The target is a YaaL family protein from a Bacillota bacterium.

Target sequence: MRQLWTSIRDVLNRQFRLFEEETDDLEADNEEVVREAHQEWVGARNYFDNVTDPALVDYAIYAMQAAEKRYMYLLKRARERDGDA

Starting minibinder sequence: SRRRQAEIPDFPLERLEQILELKEETKAELAEVNEELGGEDRDREIMKVAGKYKGLPAELIRQVDEGQDEWIAVVEADKAAAN

Computed backbone of the complex, before any changes:
Amino acid sequence: MRQLWTSIRDVLNRQFRLFEEETDDLEADNEEVVREAHQEWVGARNYFDNVTDPALVDYAIYAMQAAEKRYMYLLKRARERDGDA
Amino acid sequence: SRRRQAEIPDFPLERLEQILELKEETKAELAEVNEELGGEDRDREIMKVAGKYKGLPAELIRQVDEGQDEWIAVVEADKAAAN
């Protein structure tokens, strides 16, 4: 239990650092944030396509959907900002 | 970014919504397997369902990936011209 919580905390801390960097770059690098989200979605798709352990298939689906929803959000935001620029 | 607005198509979001819907179908099918089967029969059927949806929907995915690549190519060309 403690090892699982520590791993979750490390992931959240990494995401927090990435969010801070993305926030600093949002006004200048919307395209980079969208590209990174697309690459994460590609990675999640590849993970699902290559999963061989039945116990991990459910995780792979949820991970893929989460990456897709984040990519959709960032893409919508980038298109709205291009309309303003 | 103004020029990118004119060159970036709107269809990636519609394609992504359709891809997401297929993943909801995948989840629903897996949920049925988990409710109806156990043991080795469940594991075998889970992998059958995963295999059924592998790489799908391929054409929509390709269109999204190509549109993303085209948009980034425009962005990189604009950055190169600005330098």

All structures and changes in binding described here are computed predictions, not measurements.

In the first step, Arg2Ile + Leu20Phe + Lys27Val + Asp43Glu may leave the binder about as potent as the starting design, which remains the incumbent. On the binder's first helix, Phe20 trades target Gln65 for Met72, while Val27 gives up a hydrogen bond to Gln65. Binder Lys23 gains a salt bridge to target Glu68, so gains and losses may cancel.

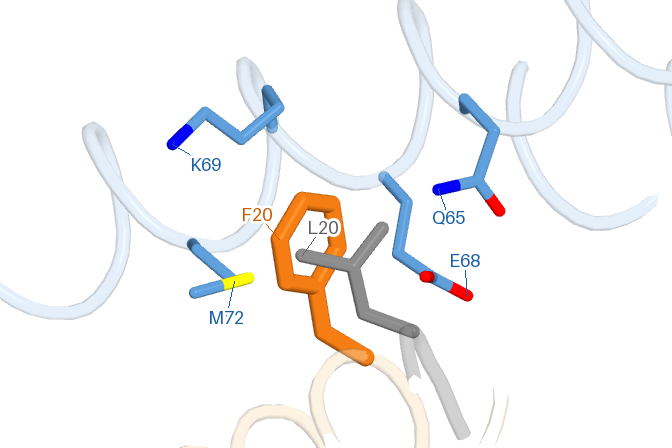
Leu20Phe beside target Gln65, Glu68, Lys69 and Met72, with the old side chain gray, the new one orange and target residues blue. The close-ups each come from a single predicted structure, whose polar contacts are dashed; the description keeps to bonds found in a majority of the models.

Lys23Phe + Leu30Phe + Asp43Leu + Gly55Ala is expected to weaken binding greatly. Phe23 shifts from target Met64 toward Glu68, whose charge it cannot complement, and Ala55 loses glycine's backbone hydrogen bond to target Asp49. No single mutation can be blamed.

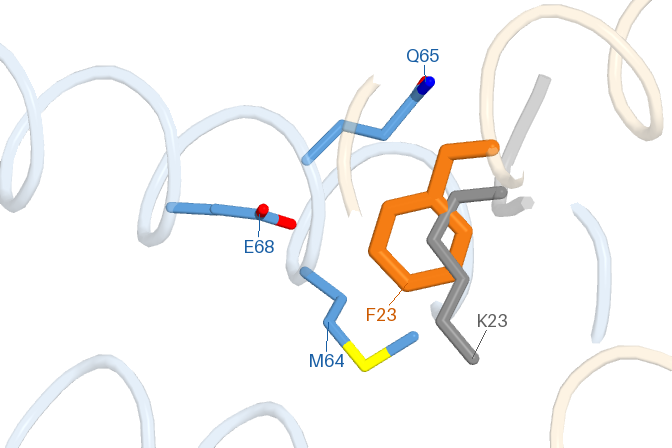
Lys23Phe with target Met64, Gln65 and Glu68.

According to the structural model, Ser1Thr + Leu13Arg + Ala50Gly + Lys79Gln sharply decreases binding. The variant cannot be placed reliably, so only the old contacts offer clues. Arginine brings positive charge where Leu13 met target Met72, Leu75, Lys76 and Arg79, and glycine removes the methyl group that lay against target Phe48 and Val57.

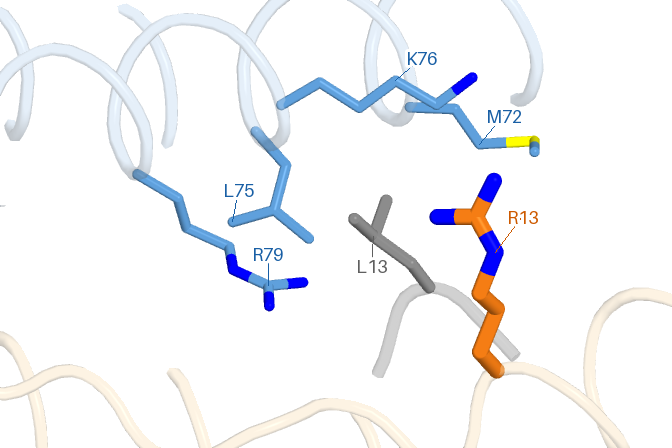
Leu13Arg, overlaid on the earlier pose, with target Met72, Leu75, Lys76 and Arg79.

Next to the incumbent, the Gln68Tyr variant is predicted to bind far worse. On the binder's second helix, Gln68 rests against target His38 and Tyr71 and hydrogen-bonds to the latter. The tyrosine contacts Arg35 and His38 instead, suggesting that a larger ring cannot replace the well-placed amide.

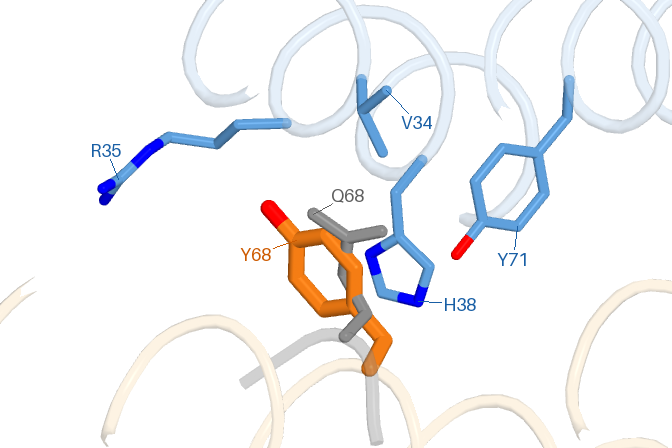
Gln68Tyr with target Val34, Arg35, His38 and Tyr71.

Ile19Asn + Leu20Thr + Thr26Ile + Asp65Trp may render the binder much less potent. Its position on the target becomes uncertain. Polar side chains replace Ile19 and Leu20, which covered target Trp41 and the stretch around Glu68, and tryptophan cannot reproduce Asp65's salt bridge to target Arg45. Either could contribute.

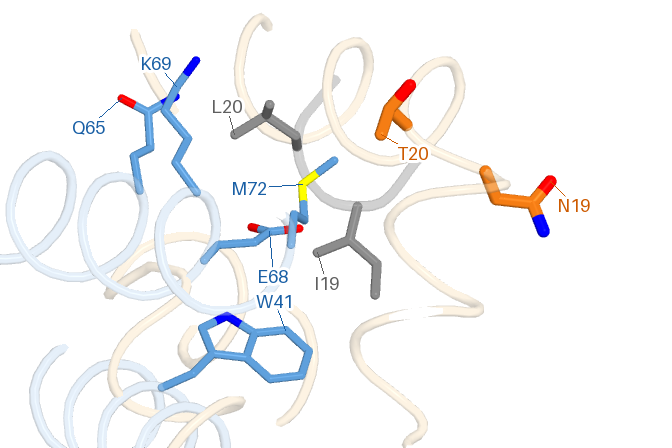
Leu20Thr and Ile19Asn, overlaid on the earlier pose, with target Trp41, Gln65, Glu68, Lys69 and Met72.

Leu13Phe + Ile19Ala + Ala50Asn + Asp65Glu is expected to weaken binding severely, and yields no trustworthy arrangement. Alanine offers target Trp41 less surface than isoleucine did, and asparagine puts a polar group by target Phe48 and Val57. The more conservative swaps cannot be judged separately.

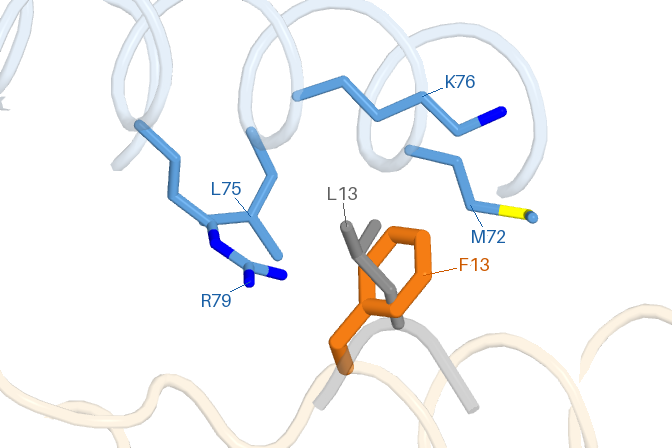
Leu13Phe, overlaid on the earlier pose, with target Met72, Leu75, Lys76 and Arg79.

In the structural model, Gln68Arg greatly decreases binding. Arginine still touches target His38 and Tyr71 but, like tyrosine, loses the hydrogen bond to Tyr71. It also approaches target Arg35, probably adding repulsion between like charges.

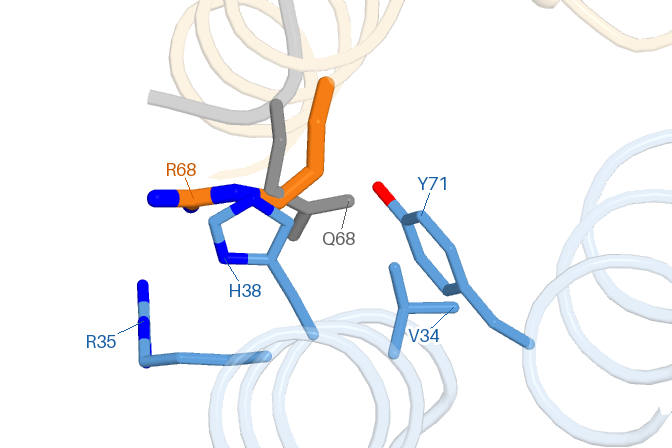
Gln68Arg with target Val34, Arg35, His38 and Tyr71.

Compared with the incumbent, the Asp10Glu + Gln18Glu + Thr26Leu + Gln68Phe variant is predicted to bind worse. Glu10 loses aspartate's salt bridge to target Arg79, and Phe68 leaves target Tyr71 for Val34 and Arg35. Leu26 newly reaches target Phe48, apparently without making up for the lost polar bonds.

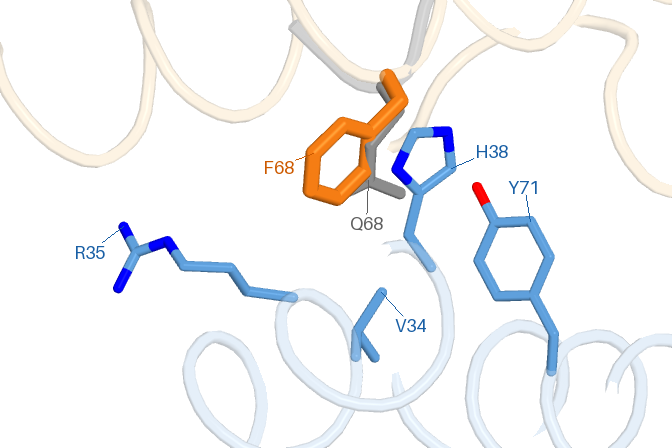
Gln68Phe with target Val34, Arg35, His38 and Tyr71.

Pro12Ile may render the binder more potent, and this variant becomes the incumbent. Proline only grazed target Leu75, whereas isoleucine settles against both Tyr71 and Leu75. The gain plausibly comes from covering this hydrophobic patch, and isoleucine also suits a helix better. Elsewhere, binder Lys23 forms a salt bridge with target Glu68, while binder Gly55 loses its bond to Asp49.

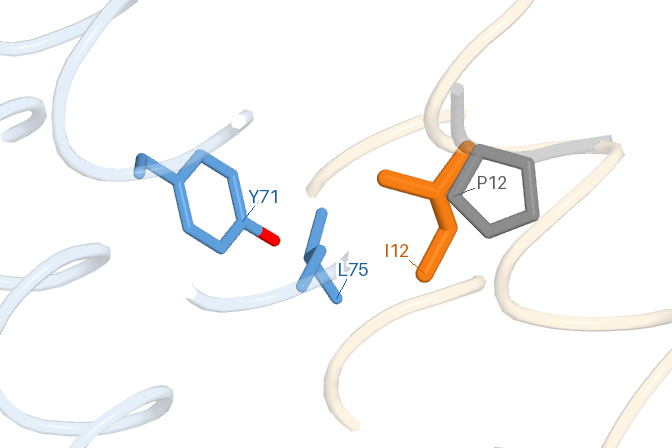
Pro12Ile with target Tyr71 and Leu75.

Arg2Leu + Leu16Val + Lys27Arg + Val64Leu is expected to weaken binding substantially. Leu16 sits among target Trp41, Glu68, Tyr71 and Met72, and the shorter valine no longer reaches Glu68. Leu2 loses a hydrogen bond to the backbone of target Asp82, while Arg27 exchanges one to target Gln65 for a salt bridge to Asp58. Leu64 keeps valine's partners.

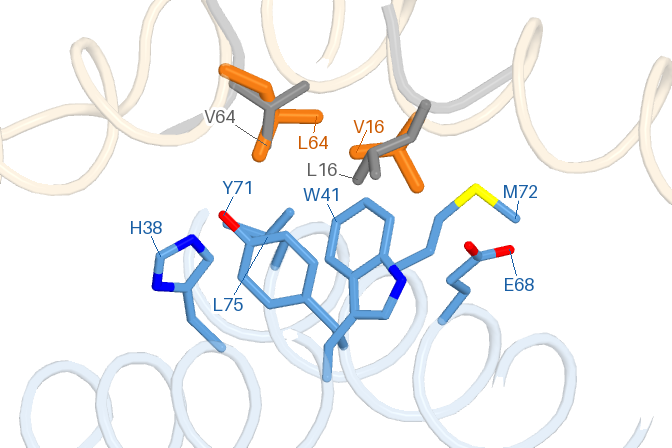
Leu16Val and Val64Leu with target His38, Trp41, Glu68, Tyr71, Met72 and Leu75.

According to the structural model, Leu16Tyr + Lys27Thr + Met47Leu + Ala50Leu strongly decreases binding. The binder shifts on the target: Tyr16 loses target Trp41 and Tyr71, Thr27 scarcely reaches Gln65, and Leu47 leaves Thr52, Pro54 and Val57. Extra bulk at binder position 16 or 50 may push the surfaces out of register.

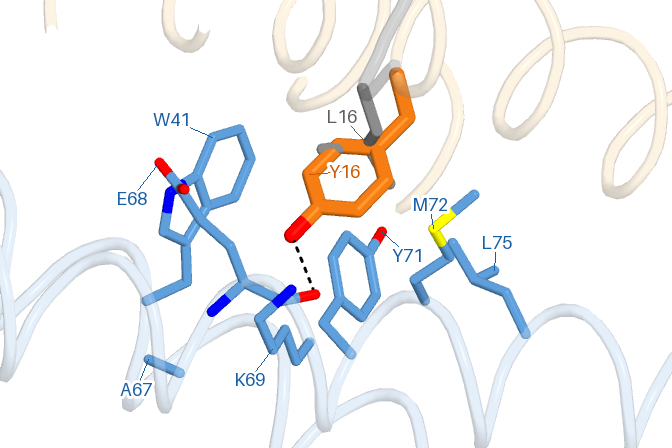
Leu16Tyr with target Trp41, Ala67, Glu68, Lys69, Tyr71, Met72 and Leu75.

Next to the incumbent, the Lys54Arg variant is predicted to bind about equally well, and it is not retained. Both long, basic side chains lie against target Phe48 and Asp49. Hydrogen bonding merely moves from the backbone of Asp49 to that of Phe48 and Val51, apparently an even exchange.

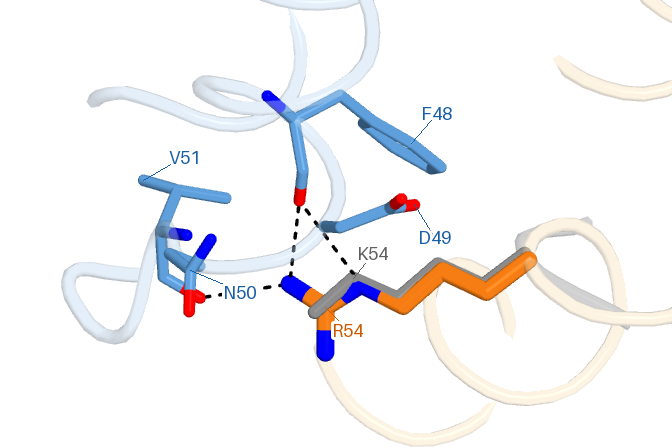
Lys54Arg with target Phe48, Asp49, Asn50 and Val51.

Arg2Lys + Leu30Met + Ile46Trp + Ile72Val may render the binder far less potent. Trp46 trades target Pro54 for Asp58, while nearby binder Met47 and Ala50 lose target Val57 and Phe48, respectively, as though the large ring disturbed this patch. Lys2 also drops the hydrogen bond to target Asp82.

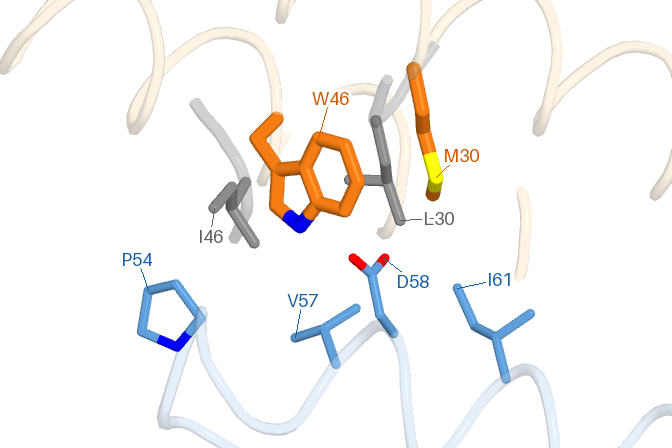
Ile46Trp and Leu30Met with target Pro54, Val57, Asp58 and Ile61.

Ile12Ala + Leu16Val + Ile19Thr + Ile61His is expected to weaken binding. Ala12 largely withdraws from target Tyr71 and Leu75. Val16 and His61 keep their predecessors' partners, and Thr19 adds a hydrogen bond to target Glu68, so the cost may lie in reduced hydrophobic surface overall.

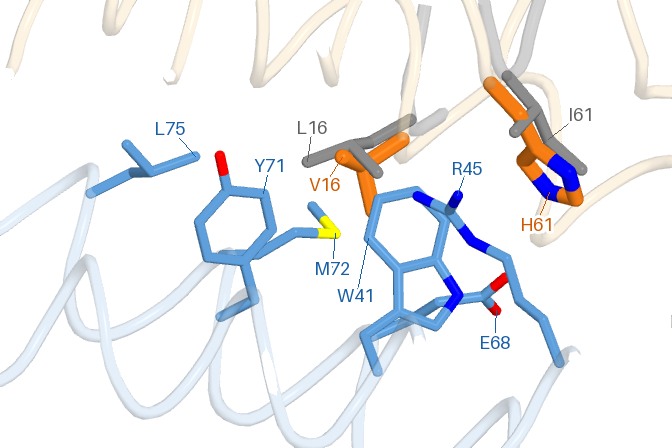
Leu16Val and Ile61His with target Trp41, Arg45, Glu68, Tyr71, Met72 and Leu75.

By the structural model, Ala6Val + Leu16Ile + Lys23His + Glu24Lys decreases binding. Ile16 loses target Trp41 and Glu68, perhaps because it branches closer to the backbone than leucine. His23 replaces the salt bridge to target Glu68 with a hydrogen bond, and binder residues 24 and 27 both stop hydrogen-bonding to target Gln65.

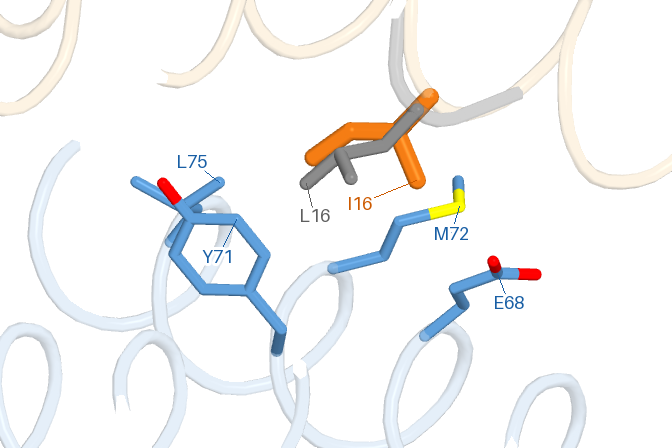
Leu16Ile, with the old binder overlaid on the new pose, beside target Glu68, Tyr71, Met72 and Leu75.

Relative to the incumbent, the Arg2Leu + Ile12Arg + Asp65Asn + Ile72Gln variant is predicted to bind far worse. No dependable complex emerges. Arg12 would bring charge to the hydrophobic patch at target Tyr71 and Leu75, while Asn65 lacks the charge that paired with target Arg45, but their effects cannot be separated.

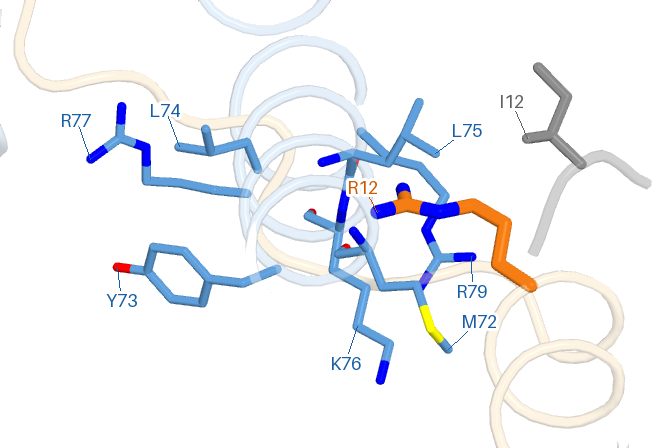
Ile12Arg, overlaid on the earlier pose, with target Met72, Tyr73, Leu74, Leu75, Lys76, Arg77 and Arg79.

Leu16Phe may render the binder less potent. The ring keeps all of leucine's partners, but binder Leu13 loses target Met72, and binder Ile19 loses Trp41 and Glu68. Phenylalanine seems to fit at its neighbours' expense. With the valine, isoleucine and tyrosine variants, this suggests a site that suits leucine's particular shape.

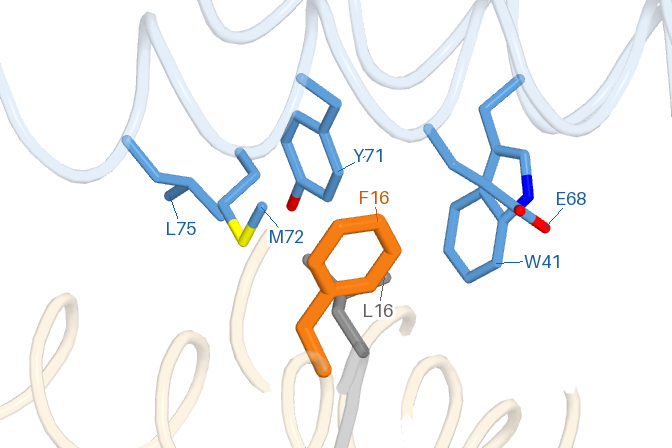
Leu16Phe with target Trp41, Glu68, Tyr71, Met72 and Leu75.

Gln5Arg + Pro9Ala + Lys23Ala + Pro57Ala is expected to improve binding, and the variant becomes the incumbent. Where glutamine only brushed target Asp82, Arg5 forms salt bridges with Glu31 and Asp82, and binder Arg2 now pairs with Asp82 too. Ala9 gains contact with target Leu75 and Arg79. Ala23 gives up target Met64 and the Glu68 salt bridge but stays against Gln65, while Ala57 makes no lasting contact. Charge pairing and the removal of helix-straining prolines could both help, although neither is isolated.

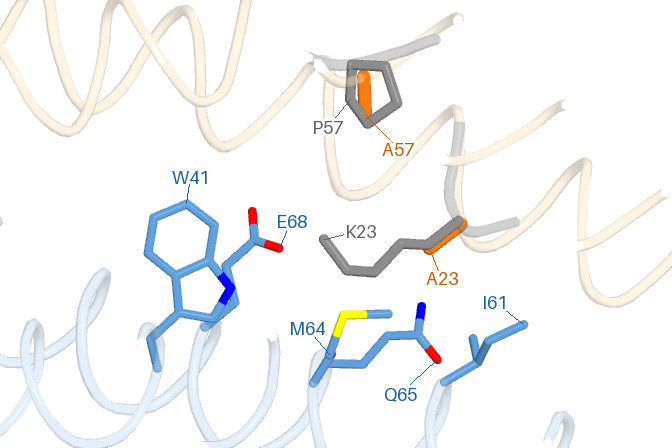
Lys23Ala and Pro57Ala with target Trp41, Ile61, Met64, Gln65 and Glu68.

The best design therefore carries Gln5Arg + Pro9Ala + Pro12Ile + Lys23Ala + Pro57Ala. It is predicted to bind far better than the starting design, with a confidently modelled interface.

Final sequence: SRRRRAEIADFILERLEQILELAEETKAELAEVNEELGGEDRDREIMKVAGKYKGLAAELIRQVDEGQDEWIAVVEADKAAAN

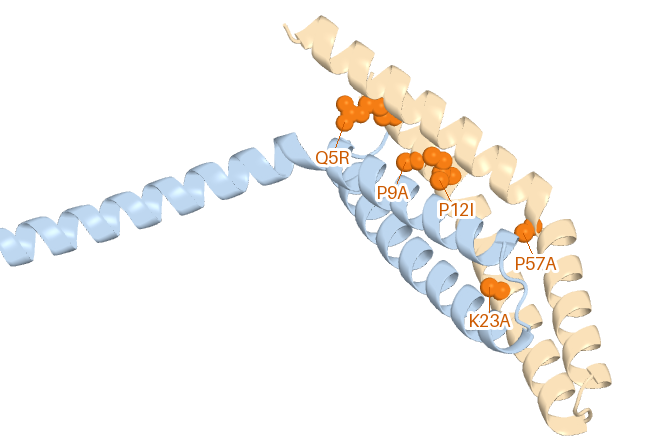
The final complex, with the target pale blue, the binder pale orange and side chains that differ from the start as orange spheres.

For this target, the predictions favor aliphatic side chains along the binder's first helix. Ile12, Leu13, Leu16 and Ile19 together cover target Trp41, Tyr71, Met72 and Leu75, with single mutations supporting isoleucine over proline at 12 and leucine over phenylalanine at 16. On the second helix, Ile46, Met47 and Ala50 cover target Phe48, Pro54 and Val57, although their importance is inferred only from combined mutations.

Around these patches, the predictions favor matched polar groups, most clearly binder Gln68 bonded to target Tyr71. The best design also pairs binder Asp65 with target His38 and Arg45, Asp10 with Arg79, and Arg2 and Arg5 with Asp82, while Glu24 and Lys27 hydrogen-bond to target Gln65. Binder position 54 accepts lysine or arginine, and position 23 can do without its salt bridge. The predictions argue against rings or positive charge at binder position 68 and aromatic bulk at 16. More tentatively, they disfavor arginine at 12 or 13, smaller or polar residues at 19, and oversized side chains at 46 or 50.